Substitutions in a nanobody directed at a Streptomyces anti-sigma factor

The target was an anti-sigma factor from Streptomyces erythrochromogenes, possibly a single domain of it.

Target sequence: MILATTALAAATMSGALATARLTAGPPSVAGPVSRLAPLGVPGVAGTVRLVRVSATDREVEVTVAWLPPTDGYYEVWLMDQSHSRLVPLGALRADGTATLPIPPQIDLGAYPLLDVSVQAYNGNPAHSGVSSVRGRLYG

Starting nanobody, numbered sequentially rather than by an antibody scheme: EVQLVESGGGLVQTGDSLRLSCAASGSSVSLNNAAWFRQAPGKQRELVARVLAFDITDYADFAKVRFTISRDTAKQTVYLQMSSLRPEDTAVYYCAVPLGFRTYWGQGTQVTVSS

A model of the two together, with the target as the first chain:
């Protein structure tokens, strides 16, 4: 048990140092910001960064601005270098942002690109083939 | 509704500096993305500069050296610092903020640079 009262006895103390961190929660570590370049949609721009929330948990933070309105939705994908393999991460919110977990088994070295597609509500979850922005994810 | 109000324009001479301000009012929406555009008489409206999330900036080629976009999120204000002004910078300058799928525009502020 890592209680505040044990902090002093162990100058030693391993208990003391751990106590403050448990009450604050683990810090997130944000990686470098990358641009998302437009693909056939003039004026669109975006940014992405990888955030390590804990030793095992990673998220992408995505913001895309000046997107055209749609009756569908915008989906965020991890994409391999050849654009042939894709992992869906989730949809952008209505304000053009998303914070999306990366499944822990995904090797980001194999999926270095982040892509955002416009999707229809048609029951087909596959990538539409119509990307709005794309960029490289670092970190 | 969000309202954008530009200020800081005026008549100046070649070589002068001006700082334009764009204050957002109404809702408490984030200024994660904001831009300055300009439109000279008889020309199309053109991007001058924009600031994106995480302070990433884009500048038109004519602006890269002489203009700086910045924002103060506590004041909900976007700025355009213009230096070494030239007569060809004469235009109405507009603030633009994309929120969702809508872009909000100010009414513009006139900048006139005399020789």
């Amino acid at each position: 048990m890592i209680l505040a009262t044990t902090a002093l006895a162990a100058a030693t103390m391993s208990g003391a140092l751990a106590t403050a961190r448990l009450t604050a929660g683990p810090p997130s570590v944000a990686g470098p910001v990358s641009r998302l370049a437009p693909l056939g949609v003039p004026g669109v721009a975006g940014t992405v960064r990888l955030v390590r929330v804990s030793a095992t948990d990673r998220e992408v933070e995505v913001t895309v601005a000046w997107l055209p309105p749609t009756d569908g939705y915008y989906e965020v994908w991890l994409m391999d270098q050849s654009h042939s393999r894709l992992v869906p991460l989730g949809a952008l919110r209505a304000d053009g942002t998303a914070t999306l977990p990366i499944p822990p088994q995904i090797d980001l070295g194999a999926y270095p690109l982040l892509d955002v597609s416009v999707q229809a509500y048609n029951g087909n979850p596959a990538h539409s083939g119509v990307s709005s922005v794309r960029g490289r994810l670092y970190g | 509704e969000v309202q954008l109000v530009e200020s800081g324009g005026g008549l100046v001479q070649t070589g002068d500096s001006l700082r334009l301000s764009c204050a957002a009012s109404g809702s408490s929406v984030s200024l994660n993305n904001a831009a300055w555009f300009r439109q000279a008489p008889g020309k199309q409206r053109e991007l001058v500069a924009r600031v994106l999330a995480f302070d990433i900036t884009d500048y038109a080629d004519f602006a890269k050296v002489r203009f700086t976009i910045s924002r103060d999120t506590a004041k909900q204000t976007v700025y355009l610092q213009m230096s070494s002004l030239r007569p060809e910078d004469t235009a109405v300058y507009y603030c633009a903020v994309p929120l969702g799928f809508r872009t909000y525009w100010g009414q513009g502020t006139q900048v006139t640079v005399s020789s």

All structures and binding effects described here came from computation, not from measurement.

1. P98->S, in the binder's CDR3, probably enhanced recognition of the target, according to the model. Proline had rested against target A65 and W66. Serine kept those contacts and added a hydrogen bond to the W66 backbone, which proline, lacking both a hydroxyl and an amide hydrogen, could not donate. Nearby, binder G100 formed a main-chain hydrogen bond with target D95, while binder I56 lost touch with target T47. The new polar contacts plausibly accounted for the gain, and this variant became the parent sequence.

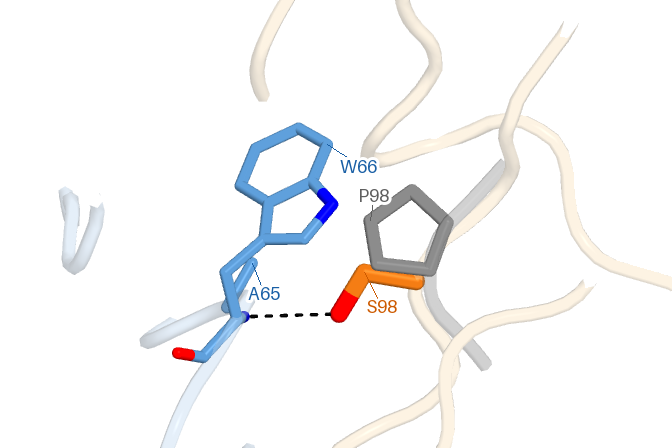
P98->S is shown beside target A65 and W66, with the old side chain in gray, the new one in orange and the target's residues in blue. Dashes in these pictures mark polar contacts in a single prediction; the text follows the consensus of the predictions, so the two can differ.

2. The F54->I variant underperformed the parent sequence in predicted binding. In CDR2, phenylalanine had lain against target V33, T47 and R49, whereas isoleucine found no lasting contact. Binder N33 also parted from target W66. A shorter, branched side chain apparently could not cover the surface spanned by the flat ring, so F54 was retained.

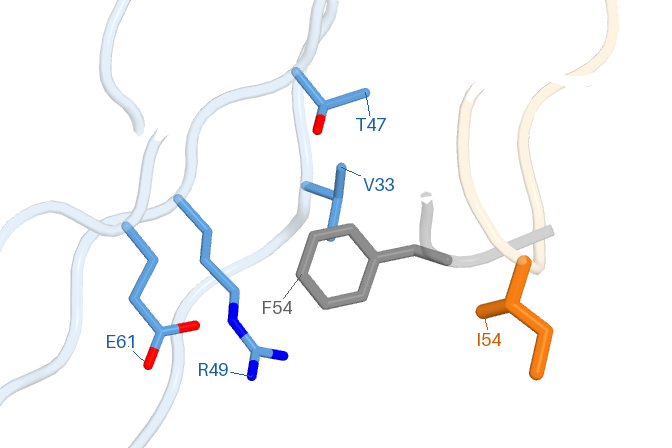
F54->I is shown with target V33, T47, R49 and E61.

3. Computationally, the binder carrying A35->L + L99->W bound far less favorably than the parent sequence. A35, in CDR1, had sat against target W66, and L99, in CDR3, had only grazed target A94 and D95. The variant could not be placed reliably on the target, so its contacts were unknown. Both substitutions added bulk, but this trial alone could not assign the loss to either, and neither was kept.

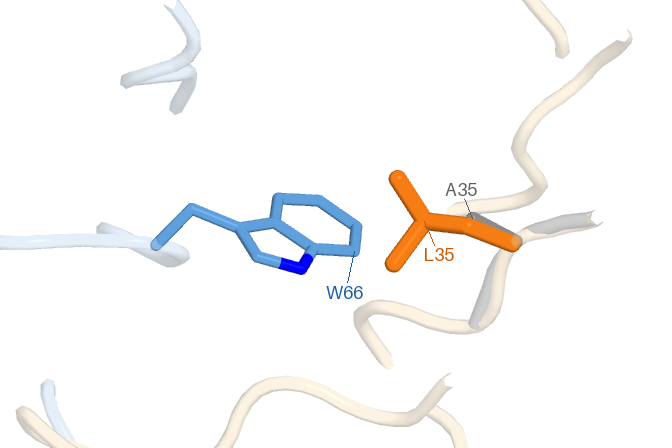
A35->L is shown beside target W66, with the variant laid onto the parent's pose.

4. The F101->L change was about neutral for predicted binding. Leucine at this CDR3 position met target L67 and Y74, just as phenylalanine had. An aliphatic side chain thus seemed able to serve this hydrophobic patch about as well as the ring. With no clear gain, the parent sequence kept F101.

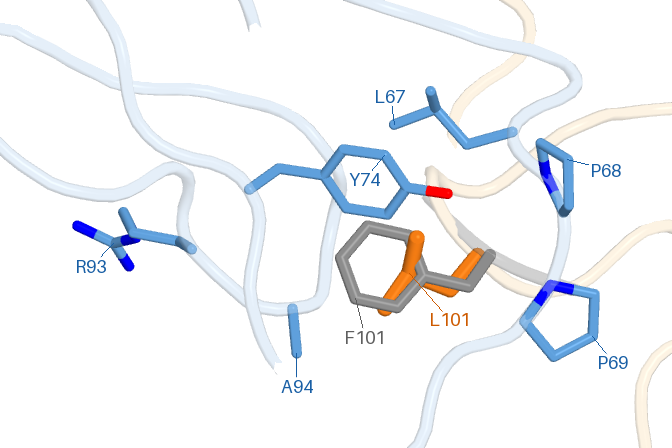
F101->L is shown with target L67, P68, P69, Y74, R93 and A94.

5. The A35->L variant, set against the parent sequence, was predicted to be a far weaker binder. The close fit of alanine against target W66 gave way to a complex with no dependable arrangement. This substitution was therefore sufficient for a loss like that in trial 3, leaving the effect of L99->W unresolved. There was probably room for little more than a methyl group beside the target's indole ring, and A35 stayed.

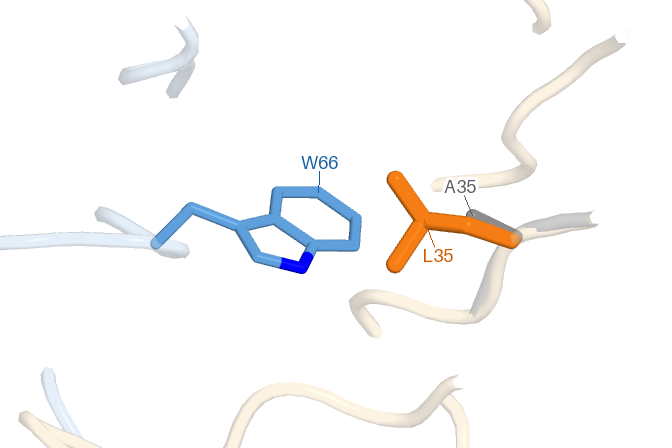
A35->L is shown next to target W66, with the variant superimposed on the parent's pose.

6. In terms of modelled binding, F54->N + S98->R was a large step backward from the parent sequence. The pair replaced the ring covering target V33, T47 and R49 with a small amide, and the serine bonded to target W66 with a long, charged side chain. No credible binding mode emerged. Lost hydrophobic contact, crowding or both could have been responsible, and both substitutions were discarded.

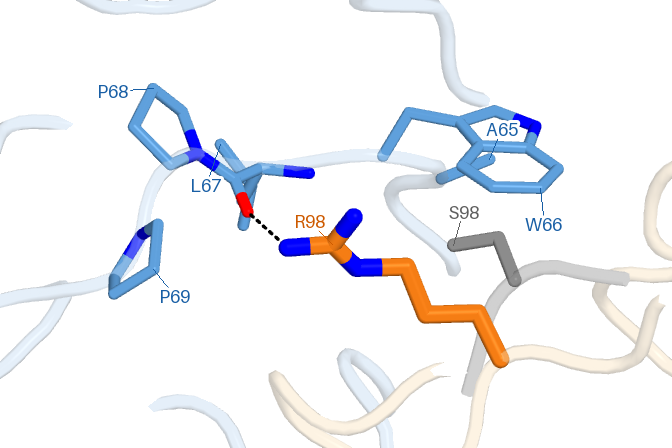
S98->R is shown with target A65, W66, L67, P68 and P69.

7. Per the model, L52->V probably impaired recognition of the target. Leucine in CDR2 had fitted against target A45 and W66, while valine only brushed A45, T47 and W66. Since both residues are hydrophobic, the likely difference was reach: valine is a carbon shorter and branches closer to the backbone. The parent sequence retained L52.

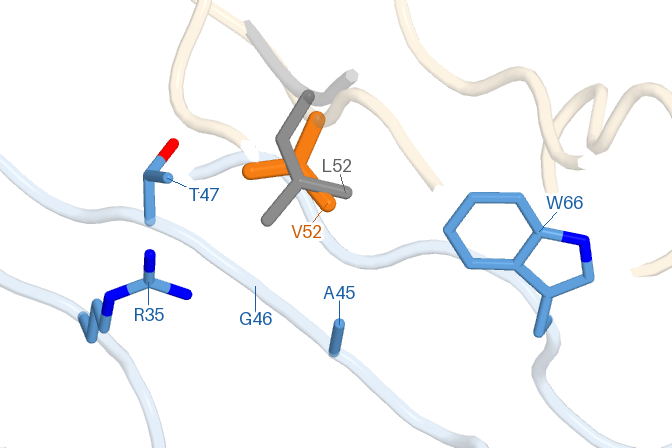
L52->V is shown with target R35, A45, G46, T47 and W66.

8. The S98->F variant fell far short of the parent sequence in computed binding. Serine had nestled against target A65 and W66 and bonded to the W66 backbone, but with phenylalanine the binder's position became uncertain. The ring offered no side-chain hydrogen bond and was probably too large for a site so near the target's main chain. S98 remained.

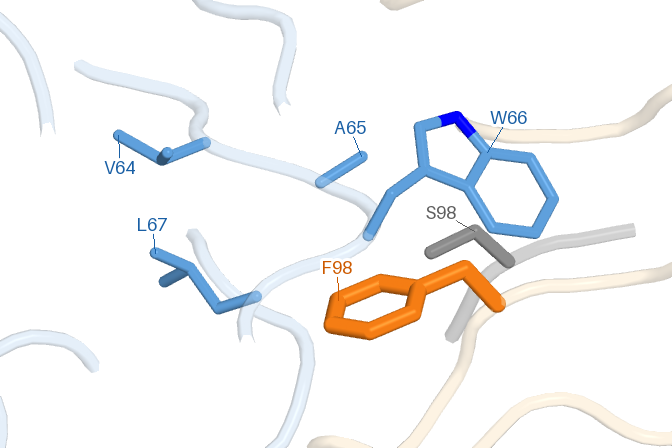
S98->F is shown with target V64, A65, W66 and L67.

9. In the calculations, the binder carrying A34->E + G100->S bound unfavorably compared with the parent sequence. Position 34, in CDR1, made only marginal contact with target W66 as either residue. In CDR3, the main-chain bond from G100 to target D95 disappeared, and serine merely skimmed A94 and D95. Binder F101 gained contact with target G96, but binder S98 lost its contact with target A65. This suggested a shifted CDR3 loop, although a cost from the new glutamate could not be excluded. Neither substitution was carried forward.

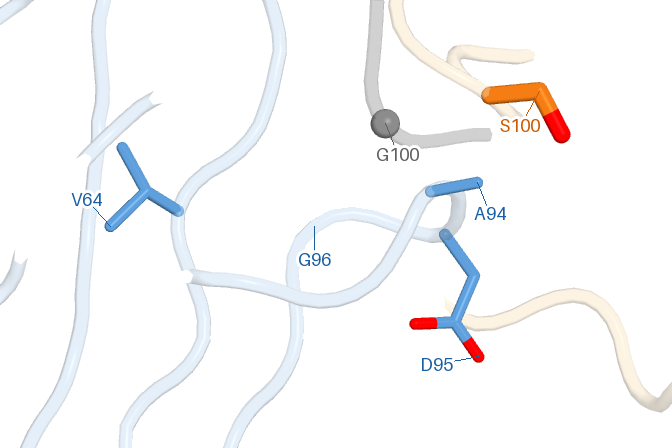
G100->S is shown with target V64, A94, D95 and G96.

10. The G100->Y change hurt predicted binding. Tyrosine leaned on target A94, and the main-chain hydrogen bond moved from target D95 to A94. The added contact did not yield a net gain, perhaps because glycine allowed a close approach or a backbone conformation that was less accessible with a side chain. G100 was kept.

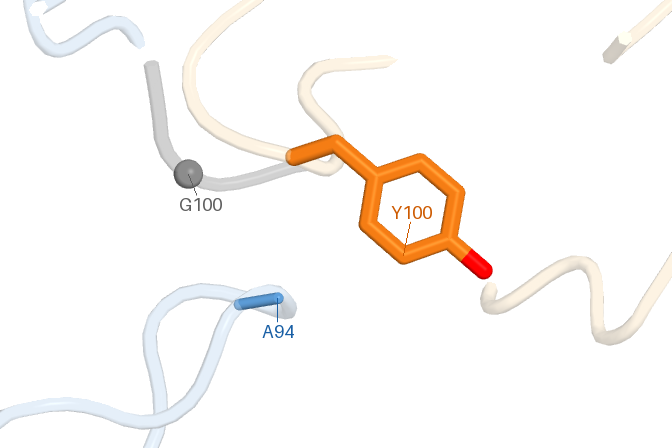
G100->Y is shown beside target A94, with the parent binder laid onto the new pose.

11. Set against the parent sequence, the S98->R + F101->I variant was a far weaker binder in the model. Serine had engaged target A65 and W66, and phenylalanine target L67 and Y74, but the variant had no trustworthy pose from which to read new contacts. Arginine at 98 was common to this trial and trial 6, which made it the likelier cause, although it was never tested alone. The parent sequence was unchanged.

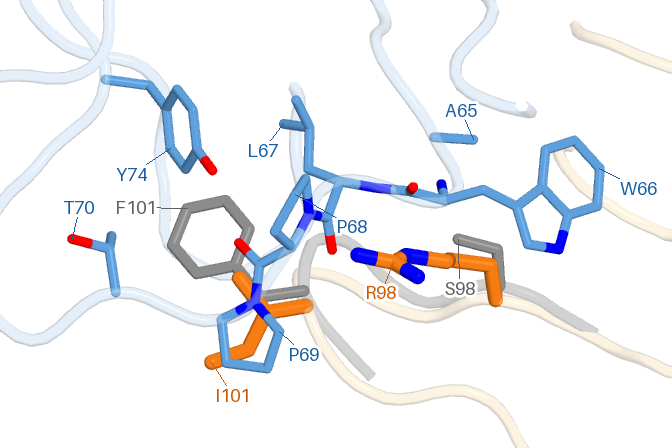
S98->R + F101->I is shown with target A65 through T70 and Y74, with the variant laid onto the parent's pose.

12. For predicted binding, G100->A was a step backward from the parent sequence. As with tyrosine, the main-chain bond switched from target D95 to A94. Elsewhere, binder I56 regained target T47 and binder N33 lost target W66. That even a methyl group did this supported the inference that the loop sat best with no side chain here, and glycine stayed.

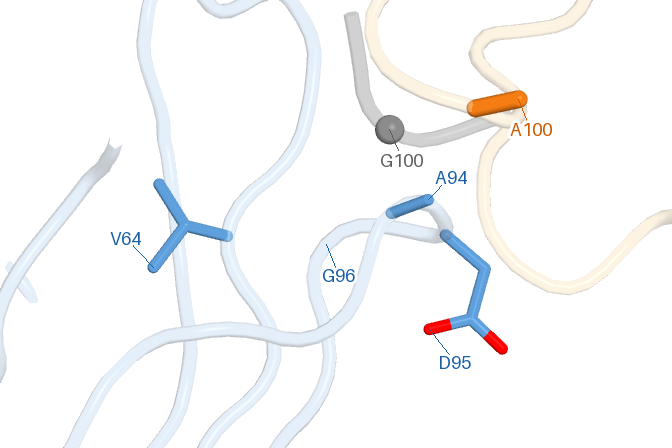
G100->A is shown with target V64, A94, D95 and G96.

13. According to the model, S98->P + F101->H probably weakened recognition of the target. The restored proline touched target W66 but gave up the hydrogen bond and the contact with A65. As in the starting design, binder G100 had no bond to target D95, and binder I56 met target T47. Histidine, smaller and more polar than phenylalanine, left target L67 and Y74 for P69. The reversal of trial 1 probably explained some of the loss, but the share due to histidine was unknown. Both were rejected.

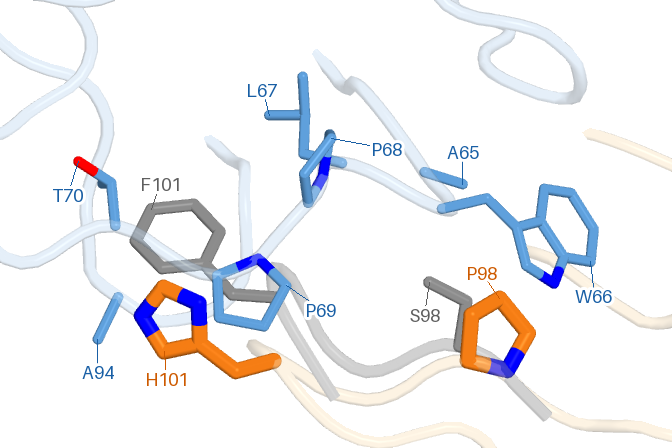
S98->P + F101->H is shown with target A65 through T70 and A94.

14. The N33->G + F101->Y variant outperformed the parent sequence in computed binding. In CDR1, asparagine had pressed against target A65 and W66, which glycine scarcely reached. Tyrosine at 101 kept the contact with target Y74 and exchanged L67 for T70. These contacts did not readily explain the gain. Glycine may have relaxed CDR1, or the phenol may have suited the partly polar surroundings, but neither substitution was tried alone. Both entered the parent sequence.

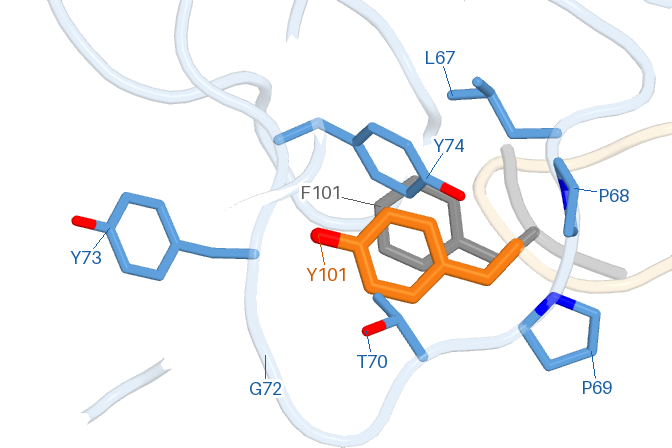
F101->Y is shown with target L67, P68, P69, T70, G72, Y73 and Y74.

15. Computationally, the binder carrying S98->L bound much less favorably than the new parent sequence. In place of serine's contacts with target A65 and W66, there was no well-defined complex. Leucine thus behaved like phenylalanine and the arginine-containing pairs, which pointed to excess size as the shared problem. Proline, which is compact, had been accommodated, though less well than serine. S98 was again retained.

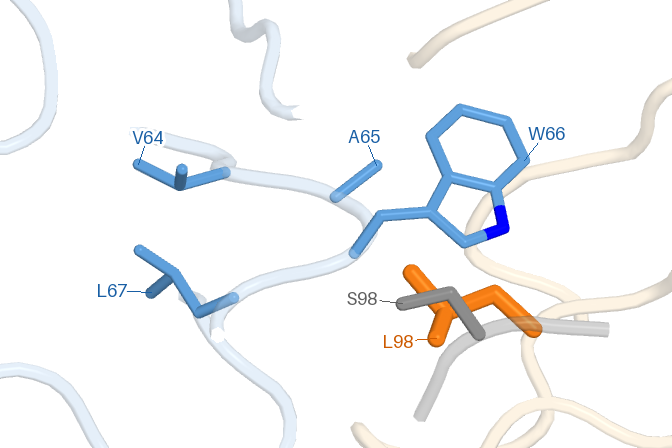
S98->L is shown with target V64, A65, W66 and L67.

16. The L31->F + F54->Y change helped predicted binding. Position 31, in CDR1, had no persistent target contact before or after. Tyrosine at 54 preserved the ring's contacts with target V33, T47 and R49 and added a hydrogen bond to target E61, whose carboxylate is a natural acceptor for a phenolic hydroxyl. Binder N32 also came to rest on target T63 and A65 and bonded to the V64 backbone, while the bond between binder G100 and target D95 was lost. The E61 bond was the most direct explanation, but F31 might have helped by repositioning CDR1. Both substitutions were kept.

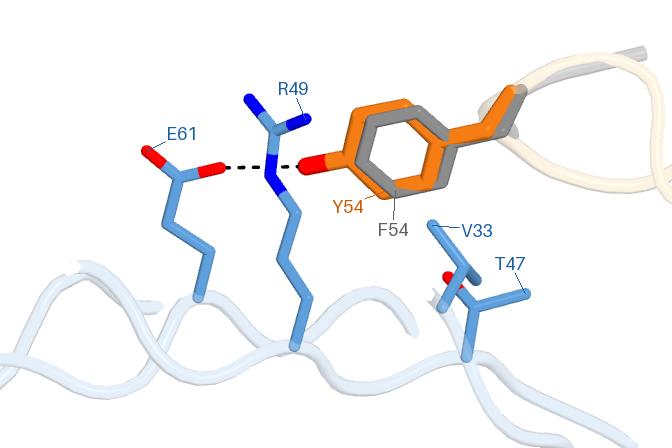
F54->Y is shown with target V33, T47, R49 and E61.

The best design overall came from trial 16 and carried L31->F + N33->G + F54->Y + P98->S + F101->Y. It was predicted to bind far better than the starting nanobody, with a confidently modelled interface.

Final sequence: EVQLVESGGGLVQTGDSLRLSCAASGSSVSFNGAAWFRQAPGKQRELVARVLAYDITDYADFAKVRFTISRDTAKQTVYLQMSSLRPEDTAVYYCAVSLGYRTYWGQGTQVTVSS

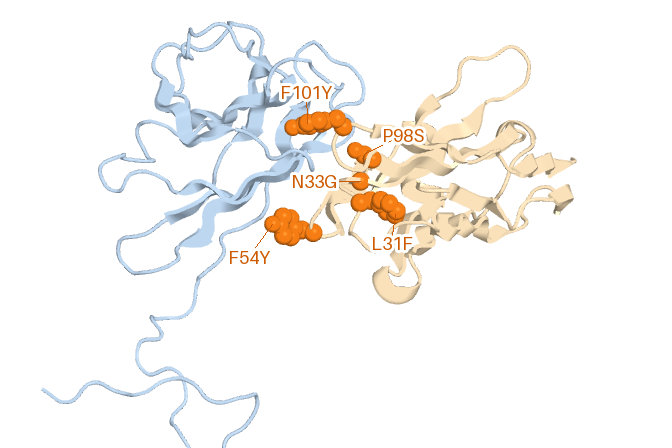
The whole final complex is shown with the target in pale blue, the binder in pale orange and the side chains that differ from the start as orange spheres.

The predictions favored a close fit around target W66, which was contacted by binder A35, R50, S98 and T103. Position 35 did best kept small, and position 98 called for a small residue able to hydrogen-bond to the W66 backbone. Along the target's strands, the model preferred leucine's reach at binder position 52, against A45 and T47, and an aromatic ring at 54, over V33, T47 and R49, with tyrosine also reaching E61.

In CDR3, glycine was preferred at 100, even though its bond to target D95 was absent from the final complex. Position 101 accepted phenylalanine, leucine or tyrosine, and the final Y101 lay among target L67, P69, Y74, A94 and G96 while bonding to the R93 backbone. Other polar anchors were present but never varied: binder N32 bonded to the backbone of target V64 and D95, and binder R50 to that of target G43, while binder T57 and D58 held target R35 through a backbone hydrogen bond and a salt bridge, respectively.

Above all, the predictions argued against bulk at binder positions 35 and 98. They also disfavored shortening 52, removing the ring at 54 and adding a side chain at 100.